Reshaping a minibinder for a FAS1-like dehydratase domain

The starting design is a 63-residue minibinder that lays a strand and a helix against its target, a FAS1-like dehydratase domain-containing protein from Actinomycetes. Every structure and every change in binding here comes from computation, not experiment.

Target: MIEALQEAVGWTGPPREDVIERRHLAFYLHAIGATGDEVPPTFTACFLDEPPSLPAAASYGSGWLNGGDRFEYHAPLRVGDVIVSRPRFTGVVEKNGSAGTFALLTFETEFRRPDGELVVRHIGRRIRK

Starting binder: MNKLTVGIPAIIENGPKVLDILLIYEDKMDPKKVFKKGMKETAKVLHEKGEWDFTFKAVLDVD

The predicted pose of the binder on its target:
């Protein structure tokens, strides 16, 4: 139950490598009514697992809800950039709501250039119930 | 009626630029589809407001 989630704090997912591809960016920009090749603020969300891939979550509830997303911008992203990332499970608290007990999980994903420079840090909060 | 609401509770002025997003939707909806749509709609709203450097807060309802 909650103990399995608490014990899983510190879990990291596999690293992934993604490219800000011109074709993908162009379709994304067109869908939102934008032009040019400026990378939108939420574009790195395309490279996140949703719902989270945490194996320990199978031991607690059966569903996922969003509980908030924070993007921190440390350096610019440009079309053609390569970014490396991996999710990290950084914390959990159990809470009681009107519909019963649920867990609020926190995940952090650092998007970095291959040389290690931090570009975007994502902090996602997700509800398991 | 499905409703997706985007809330941006805070912008941190002394540090990296920050975008906070809260997607609110019914628990029977596909979280992956809602996440993808919600993040795209957030970018759309910020672009329409001239706010891609996002010093502003926004609330977005999506059906």
């Amino acid at each position: 139950m909650i103990e399995a989630l608490q014990e899983a704090v510190g879990w990291t997912g596999p690293p992934r490598e993604d490219v800000i591809e011109r074709r993908h960016l162009a379709f994304y920009l067109h869908a939102i009514g934008a032009t040019g090749d400026e990378v939108p603020p939420t574009f790195t969300a395309c490279f996140l697992d949703e719902p989270p891939s945490l194996p320990a979550a199978a031991s607690y509830g059966s569903g996922w809800l969003n509980g908030g997303d924070r993007f921190e911008y440390h350096a610019p992203l440009r079309v053609g950039d390569v970014i490396v990332s991996r999710p990290r499970f950084t914390g959990v608290v159990e809470k009681n709501g009107s519909a019963g007990t649920f867990a609020l999980l926190t995940f952090e994903t650092e998007f970095r250039r291959p040389d290690g420079e931090l570009v975007v840090r994502h902090i996602g909060r997700r509800i398991r119930k | 009626m499905n409703k997706l609401t985007v809330g941006i509770p805070a912008i941190i002025e002394n540090g990296p630029k920050v975008l906070d997003i809260l997607l609110i939707y019914e628990d029977k909806m596909d979280p992956k589809k809602v996440f993808k749509k919600g993040m795209k709609e957030t970018a759309k709203v910020l672009h329409e407001k001239g706010e891609w450097d996002f010093t502003f807060k926004a609330v977005l309802d999506v059906d």

The binder's second strand pairs with a target strand, with Lys17, Leu19 and Ile21 making backbone hydrogen bonds to target Tyr73, Phe71 and Asp69. In the loop that follows, binder Tyr25 and Asp27 rest on target Leu65. The binder's helix sets Phe35 against target Ala45, Leu48 and Glu50, then runs past target Thr42, Tyr28 and Ile32. Each step mutates the best binder so far, called the parent.

Step 1. If the binder carried Gly7→Asn + Asp27→Glu + Lys40→Leu, would it bind more strongly? Prediction: yes, it would. Leu40 keeps lysine's contacts with target Tyr28 and Ile32 and adds Ala31, plausibly suiting this greasy patch better than a charged residue. Glu27 preserves the salt bridge to target Lys129, and Asn7 makes no lasting contact. No mutation can claim the gain alone, and all three carry forward.

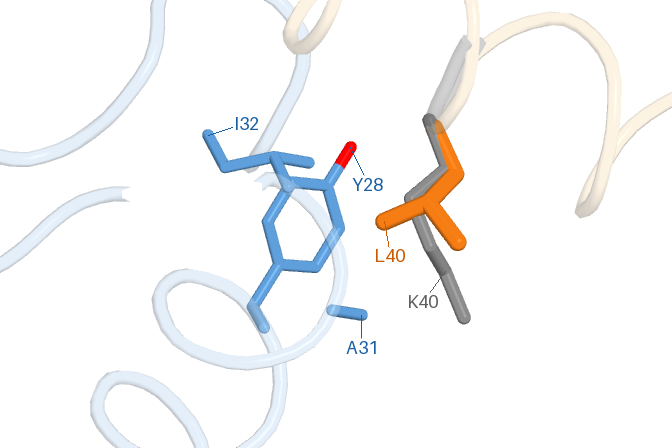
Lys40→Leu beside target Tyr28, Ala31 and Ile32, with the old side chain gray, the new one orange and target residues blue. The close-ups each come from a single predicted structure, whose polar contacts are dashed; the text goes by what most predictions agree on, which may be fewer bonds.

Step 2. Does Lys17→Arg + Glu27→His + Pro31→Asn improve recognition of the target? Prediction: no, recognition worsens sharply, and no reliable pose emerges. In the parent, Lys17 lies against target Tyr73, Glu27 pairs with target Lys129, and Pro31 only grazes the target. Histidine cannot supply glutamate's negative charge, but without a pose the cause stays open.

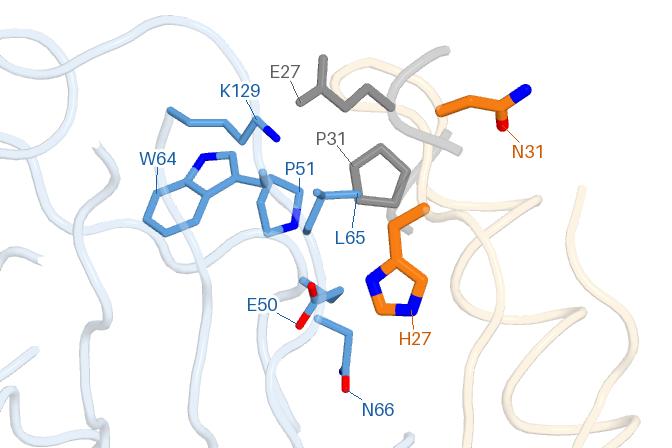
Glu27→His and Pro31→Asn overlaid on the parent's pose, near target Glu50, Trp64, Leu65 and Lys129.

Step 3. Is Leu22→Val + Phe35→Leu + Ala43→Phe bad news for binding? Prediction: yes, binding suffers badly, and the binder cannot be placed with confidence. The parent's Leu22 covers target Gly67, while its Ala43 sits against target Ile32 on the helix's contact face. A ring at 43 may crowd that face, and leucine may fill the Phe35 site less well.

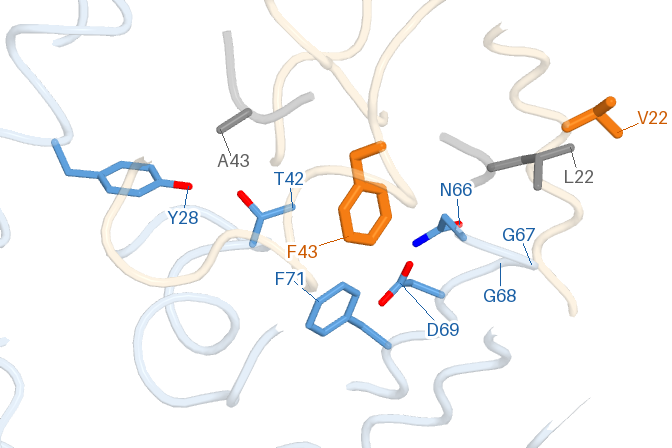
Ala43→Phe and Leu22→Val overlaid on the parent's pose, near target Tyr28, Thr42, Gly67 and Phe71.

Step 4. Is Asp20→Asn + Leu23→Ser + Glu27→Asp better, worse or a tie? Prediction: far worse, with no trustworthy pose. Asparagine removes the charge behind Asp20's salt bridge to target Arg70, and serine removes most of the side chain resting on target Asn66. These are the likelier causes, since the starting design docks with Asp27.

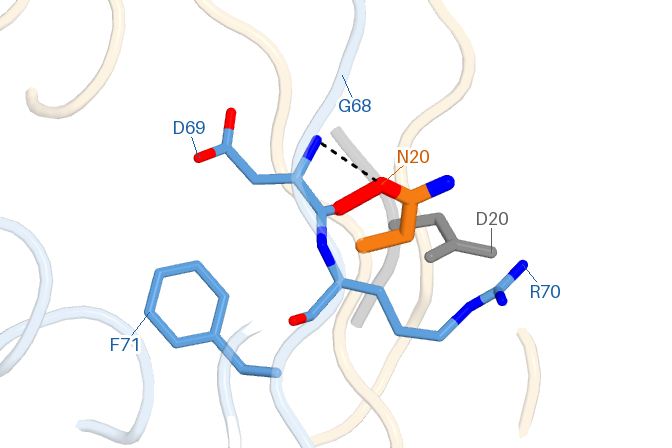
Asp20→Asn beside target Asp69, Arg70 and Phe71.

Step 5. Compared with the parent, does Lys17→Leu + Tyr25→Ser + Glu27→Ile improve binding? Prediction: no, binding declines steeply, and the pose shifts. Leu17 keeps the contacts with target Tyr73. Ser25 hydrogen-bonds to target Asn66 but lacks the ring that covered Leu65, while Ile27 gives up target Lys129 for Pro51, Trp64 and Asn66. The new contacts apparently do not replace the loop's original grip.

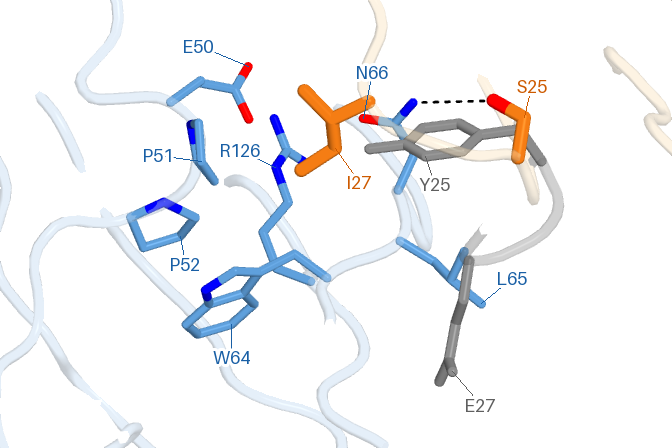
Glu27→Ile and Tyr25→Ser near target Pro51, Trp64, Leu65 and Asn66, with the parent overlaid on the new pose.

Step 6. Would Val18→Thr + Lys32→Leu + Ala43→Leu strengthen binding? Prediction: no, it would weaken greatly, leaving no dependable pose. Threonine puts a hydroxyl where Val18 leans on target Arg70, whereas Lys32 only brushes target Glu50. Position 43 grows again, so crowding is a reasonable suspicion.

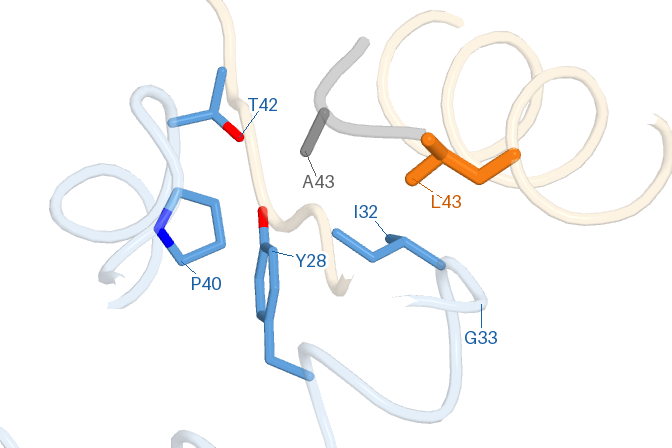
Ala43→Leu overlaid on the parent's pose, near target Tyr28, Ile32, Pro40 and Thr42.

Step 7. Does Asp20→Tyr + Ile21→His + Ala43→His confer better recognition? Prediction: no, recognition is much poorer, and the placement is uncertain. Tyrosine cannot form Asp20's salt bridge with target Arg70. Histidine brings a polar ring to where Ile21 meets target Phe71, and extra bulk to position 43. Any of these could be responsible.

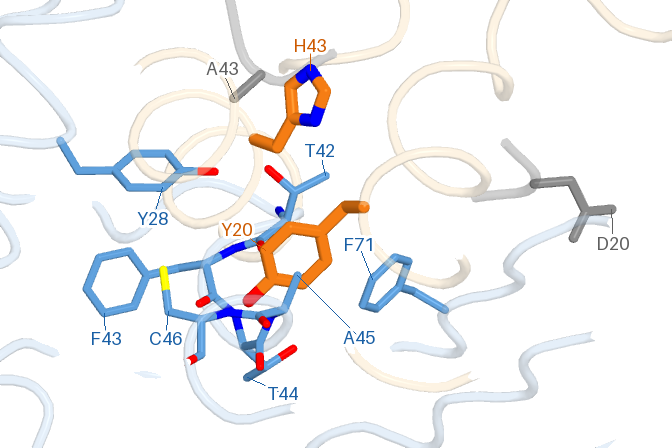
Ala43→His and Asp20→Tyr overlaid on the parent's pose, with target Tyr28, Thr42, Ala45 and Phe71.

Step 8. Does Pro16→Ile + Pro31→Ala + Lys36→Arg hurt binding? Prediction: no, binding rises. Position 16 moves its contact from target His74 to Glu72, and binder Glu13 gains a salt bridge to target Arg70. Ala31 and Arg36 have little or no contact. Isoleucine favors strands and alanine favors helices, so replacing the prolines may steady the fold, though the contacts cannot show that. This variant becomes the parent.

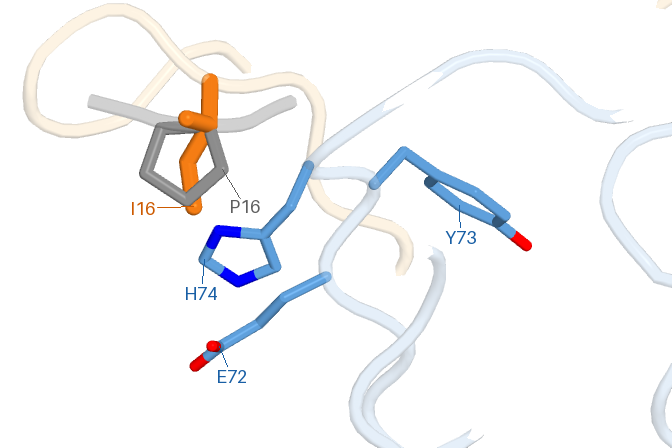
Pro16→Ile beside target Glu72, Tyr73 and His74.

Step 9. How does Glu13→Gln + Val18→Glu + Phe35→Trp rate: better, worse or tie? Prediction: much worse, without a credible pose. Two mutations alter the partners of target Arg70, neutralizing Glu13 and adding charge in place of nonpolar Val18. Tryptophan may also fit poorly where Phe35 meets target Ala45, Leu48 and Glu50.

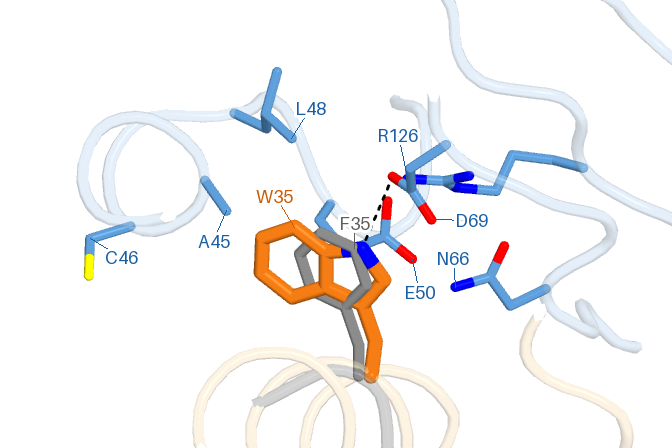
Phe35→Trp among target Ala45, Leu48, Glu50 and Arg126.

Step 10. Set against the parent, does Phe35→Ala + Leu40→Ser + Thr42→Asn bind better? Prediction: no, binding falls a long way, and no pose is convincing. The variant strips away the Phe35 ring and the leucine resting on target Tyr28, and alters the residue facing the target's own Thr42. The helix probably loses too much nonpolar surface.

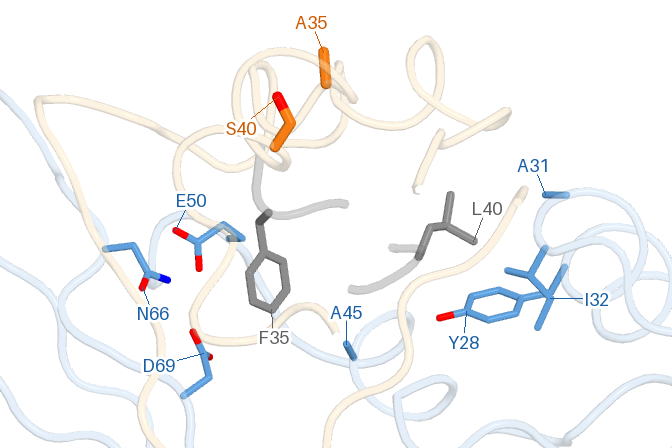
Phe35→Ala and Leu40→Ser overlaid on the parent's pose, near target Tyr28, Ile32, Ala45 and Glu50.

Step 11. With Asp20→Pro + Tyr25→Trp + Met39→Arg, would binding get stronger? Prediction: no, it would get far weaker, with the docking unresolved. Asp20 only skims the target in this parent, but proline can distort a strand. Arginine puts charge where Met39 nestles against target Thr42, Ala45 and Phe71, and tryptophan changes the ring over target Leu65. Their effects cannot be separated.

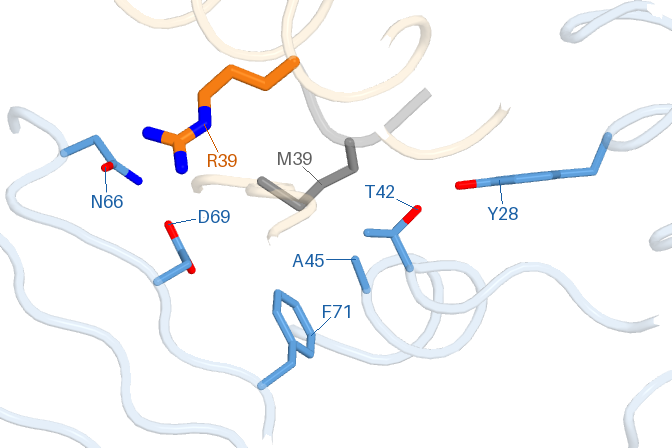
Met39→Arg overlaid on the parent's pose, near target Thr42, Ala45, Asp69 and Phe71.

Step 12. Does Pro9→Lys + Ile21→Val + Leu22→His improve recognition? Prediction: yes, recognition improves. His22 keeps leucine's contact with target Gly67 and also reaches Asn66, a polar neighbor that may suit it. Val21 retains the backbone bond to target Asp69 but no longer leans on Phe71, and Lys9 stays off the interface. These small changes only partly explain the result. All three mutations join the parent.

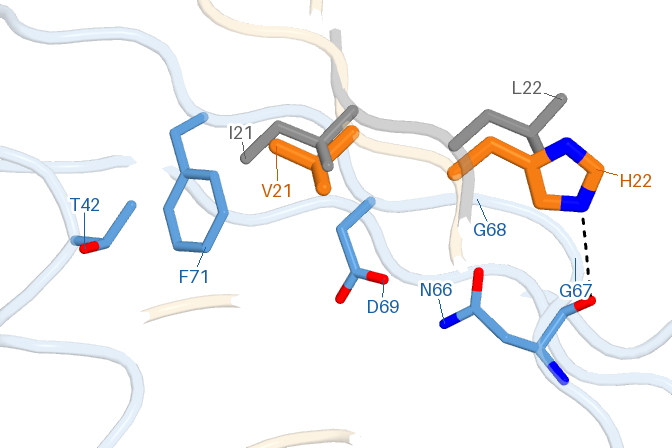
Ile21→Val and Leu22→His beside target Asn66, Gly67, Asp69 and Phe71.

Step 13. Is Lys17→Glu + His22→Arg + Ala31→Glu a setback for binding? Prediction: yes, a severe one, and no reliable pose is found. The charge beside target Tyr73 reverses, and a long, flexible arginine replaces the ring on target Asn66 and Gly67. Glu31 also brings an acid near target Glu50, which could cause repulsion.

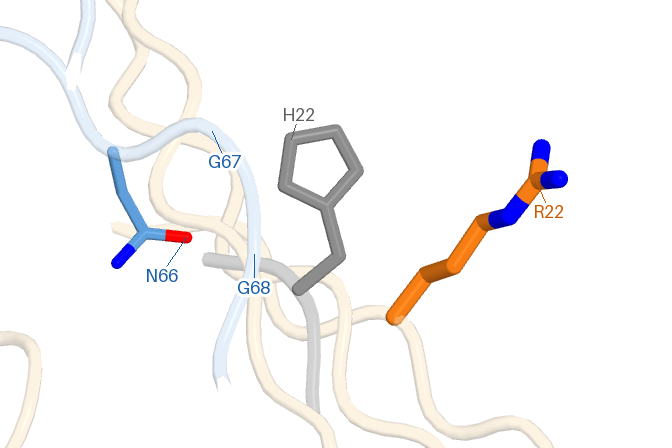
His22→Arg overlaid on the parent's pose, beside target Asn66, Gly67 and Gly68.

Step 14. Better, worse or tie for Lys32→Arg + Phe35→Ser + Ala43→Lys? Prediction: worse by a wide margin. Arg32 gains a hydrogen bond to the backbone of target Glu50, and Ser35 gains one to target Asn66. However, position 35 loses target Ala45 and Leu48, Lys43 trades target Ile32 for Thr42, and binder His22 and Leu23 lose contacts along the strand. The added polar bonds seem a poor exchange for close packing.

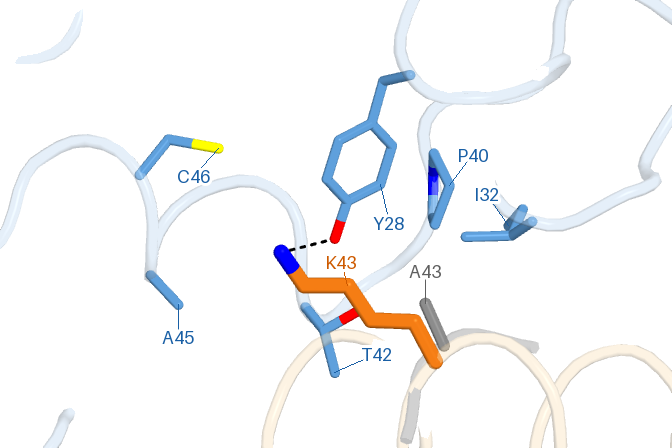
Ala43→Lys among target Tyr28, Ile32, Pro40 and Thr42.

Step 15. Relative to the parent, does Lys17→Gln + Glu27→Arg + Leu46→Phe improve binding? Prediction: no, binding is on a par, so the parent stays. Gln17 keeps both the backbone bond and the packing with target Tyr73, and Phe46 takes over leucine's contact with target Pro41. Arg27 leaves target Lys129 and just grazes Leu65, suggesting that an acid at 27 is dispensable here.

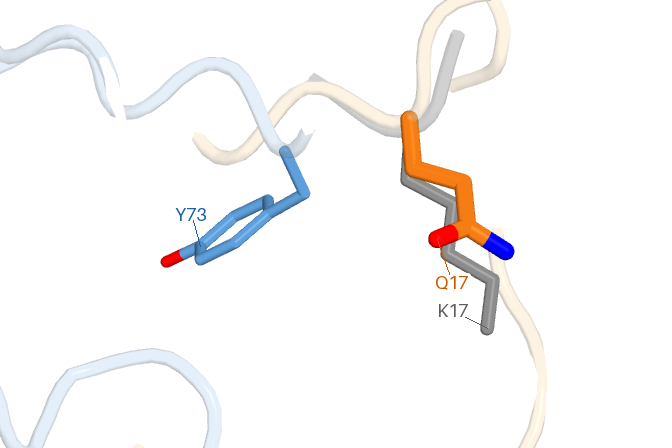
Lys17→Gln beside target Tyr73.

Step 16. If the binder carried Leu19→Phe + Tyr25→Arg + Glu26→Asp, would it hold on more tightly? Prediction: no, binding would weaken. Phe19 stays paired with target Phe71 and adds Pro41 and Thr42, while Asp26 loses a faint touch on target Leu65. Arg25 hydrogen-bonds to target Trp64 and Asn66, but binder His22 and Leu23 each lose a contact with that asparagine. The tyrosine may help hold this stretch in place.

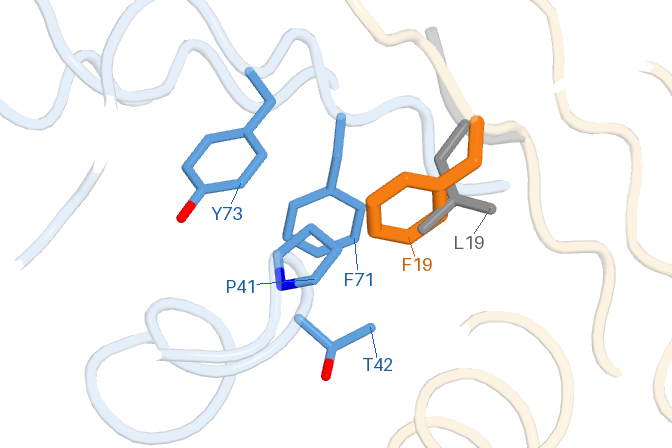
Leu19→Phe among target Pro41, Thr42, Phe71 and Tyr73.

Step 17. Does Glu27→Gln + Phe35→His + Leu40→Tyr enhance recognition? Prediction: no, recognition worsens. Gln27 and Tyr40 touch the same target residues as their predecessors. His35 forms hydrogen bonds to target Asp69 and Arg126 but lets go of Ala45 and Leu48. As with serine, lost nonpolar contact at 35 is the leading suspect.

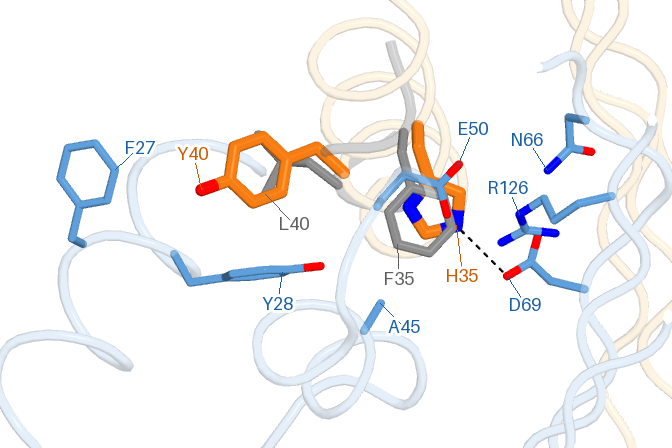
Phe35→His and Leu40→Tyr with target Tyr28, Ala45, Asp69 and Arg126.

Step 18. Is Leu23→His + Tyr25→Phe + Glu27→Gln bad for binding? Prediction: yes, binding suffers. His23 still touches target Asn66 but loses the backbone hydrogen bond. Phe25, lacking tyrosine's hydroxyl, makes no bond to that residue's backbone and slips off target Leu65. Gln27 loses steady contact too, so the whole loop appears to loosen.

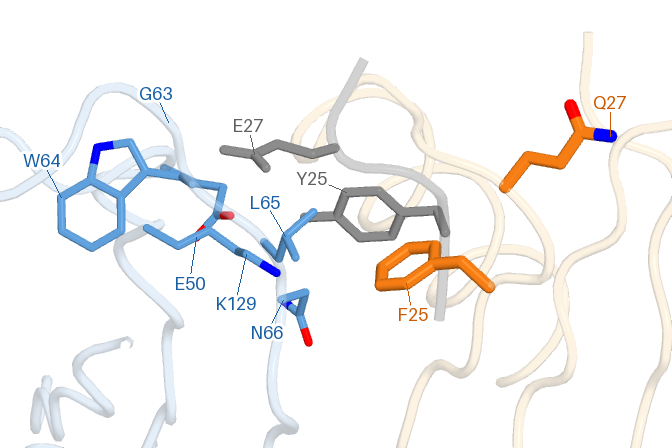
Tyr25→Phe and Glu27→Gln near target Trp64, Leu65, Asn66 and Lys129.

Step 19. Would you tag Leu19→Phe + Glu27→Leu + Leu46→Tyr better, worse or tie? Prediction: a tie, and the parent is kept. Phe19 holds its backbone bond to target Phe71 while its packing moves to Pro41 and Thr42. Leu27 keeps the old contacts and adds target Gly63, and Tyr46 remains on target Pro41. Phe19 is tolerated here, which points toward the loop mutations as the problem in step 16.

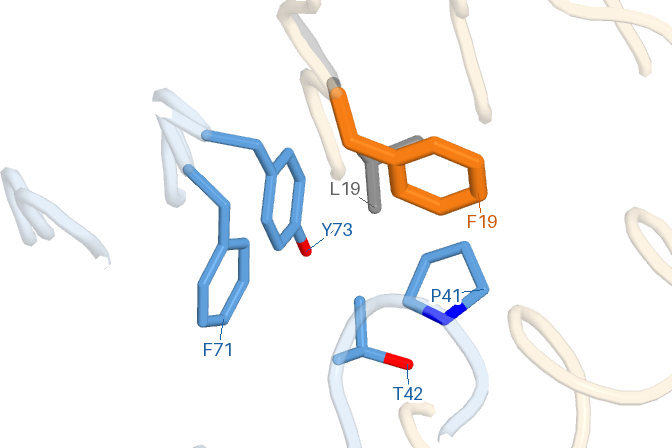
Leu19→Phe beside target Pro41, Thr42, Phe71 and Tyr73.

The best design is the one from step 12, which combines the mutations of steps 1, 8 and 12. It has a confidently modelled interface and is predicted to bind far better than the start.

Final binder: MNKLTVNIKAIIENGIKVLDVHLIYEEKMDAKKVFRKGMLETAKVLHEKGEWDFTFKAVLDVD

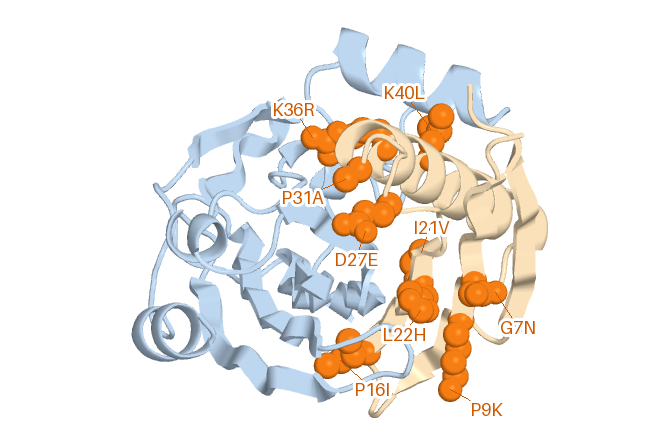
The whole final complex, with the target pale blue, the binder pale orange and side chains that differ from the start as orange spheres.

What does this target want? The predictions favor a strand whose backbone pairs with target Tyr73, Phe71 and Asp69 through binder positions 17, 19 and 21. They favor acidic Glu13 and Asp20 with nonpolar Val18 around target Arg70, and His22, Leu23 and Tyr25 around target Asn66. On the helix, they favor hydrophobic Phe35 against target Ala45 and Leu48, Met39 against target Thr42 and Phe71, and Leu40 with a small Ala43 on the target's Tyr28 and Ile32 patch.

There seems to be room for glutamine at binder position 17, phenylalanine at 19, varied side chains at 27 and an aromatic ring at 46. The predictions argue against enlarging Ala43, replacing Phe35, Tyr25 or Asp20, and trading nonpolar packing for extra hydrogen bonds. Because mutations always come in groups, these preferences are inferred from recurring patterns rather than isolated effects.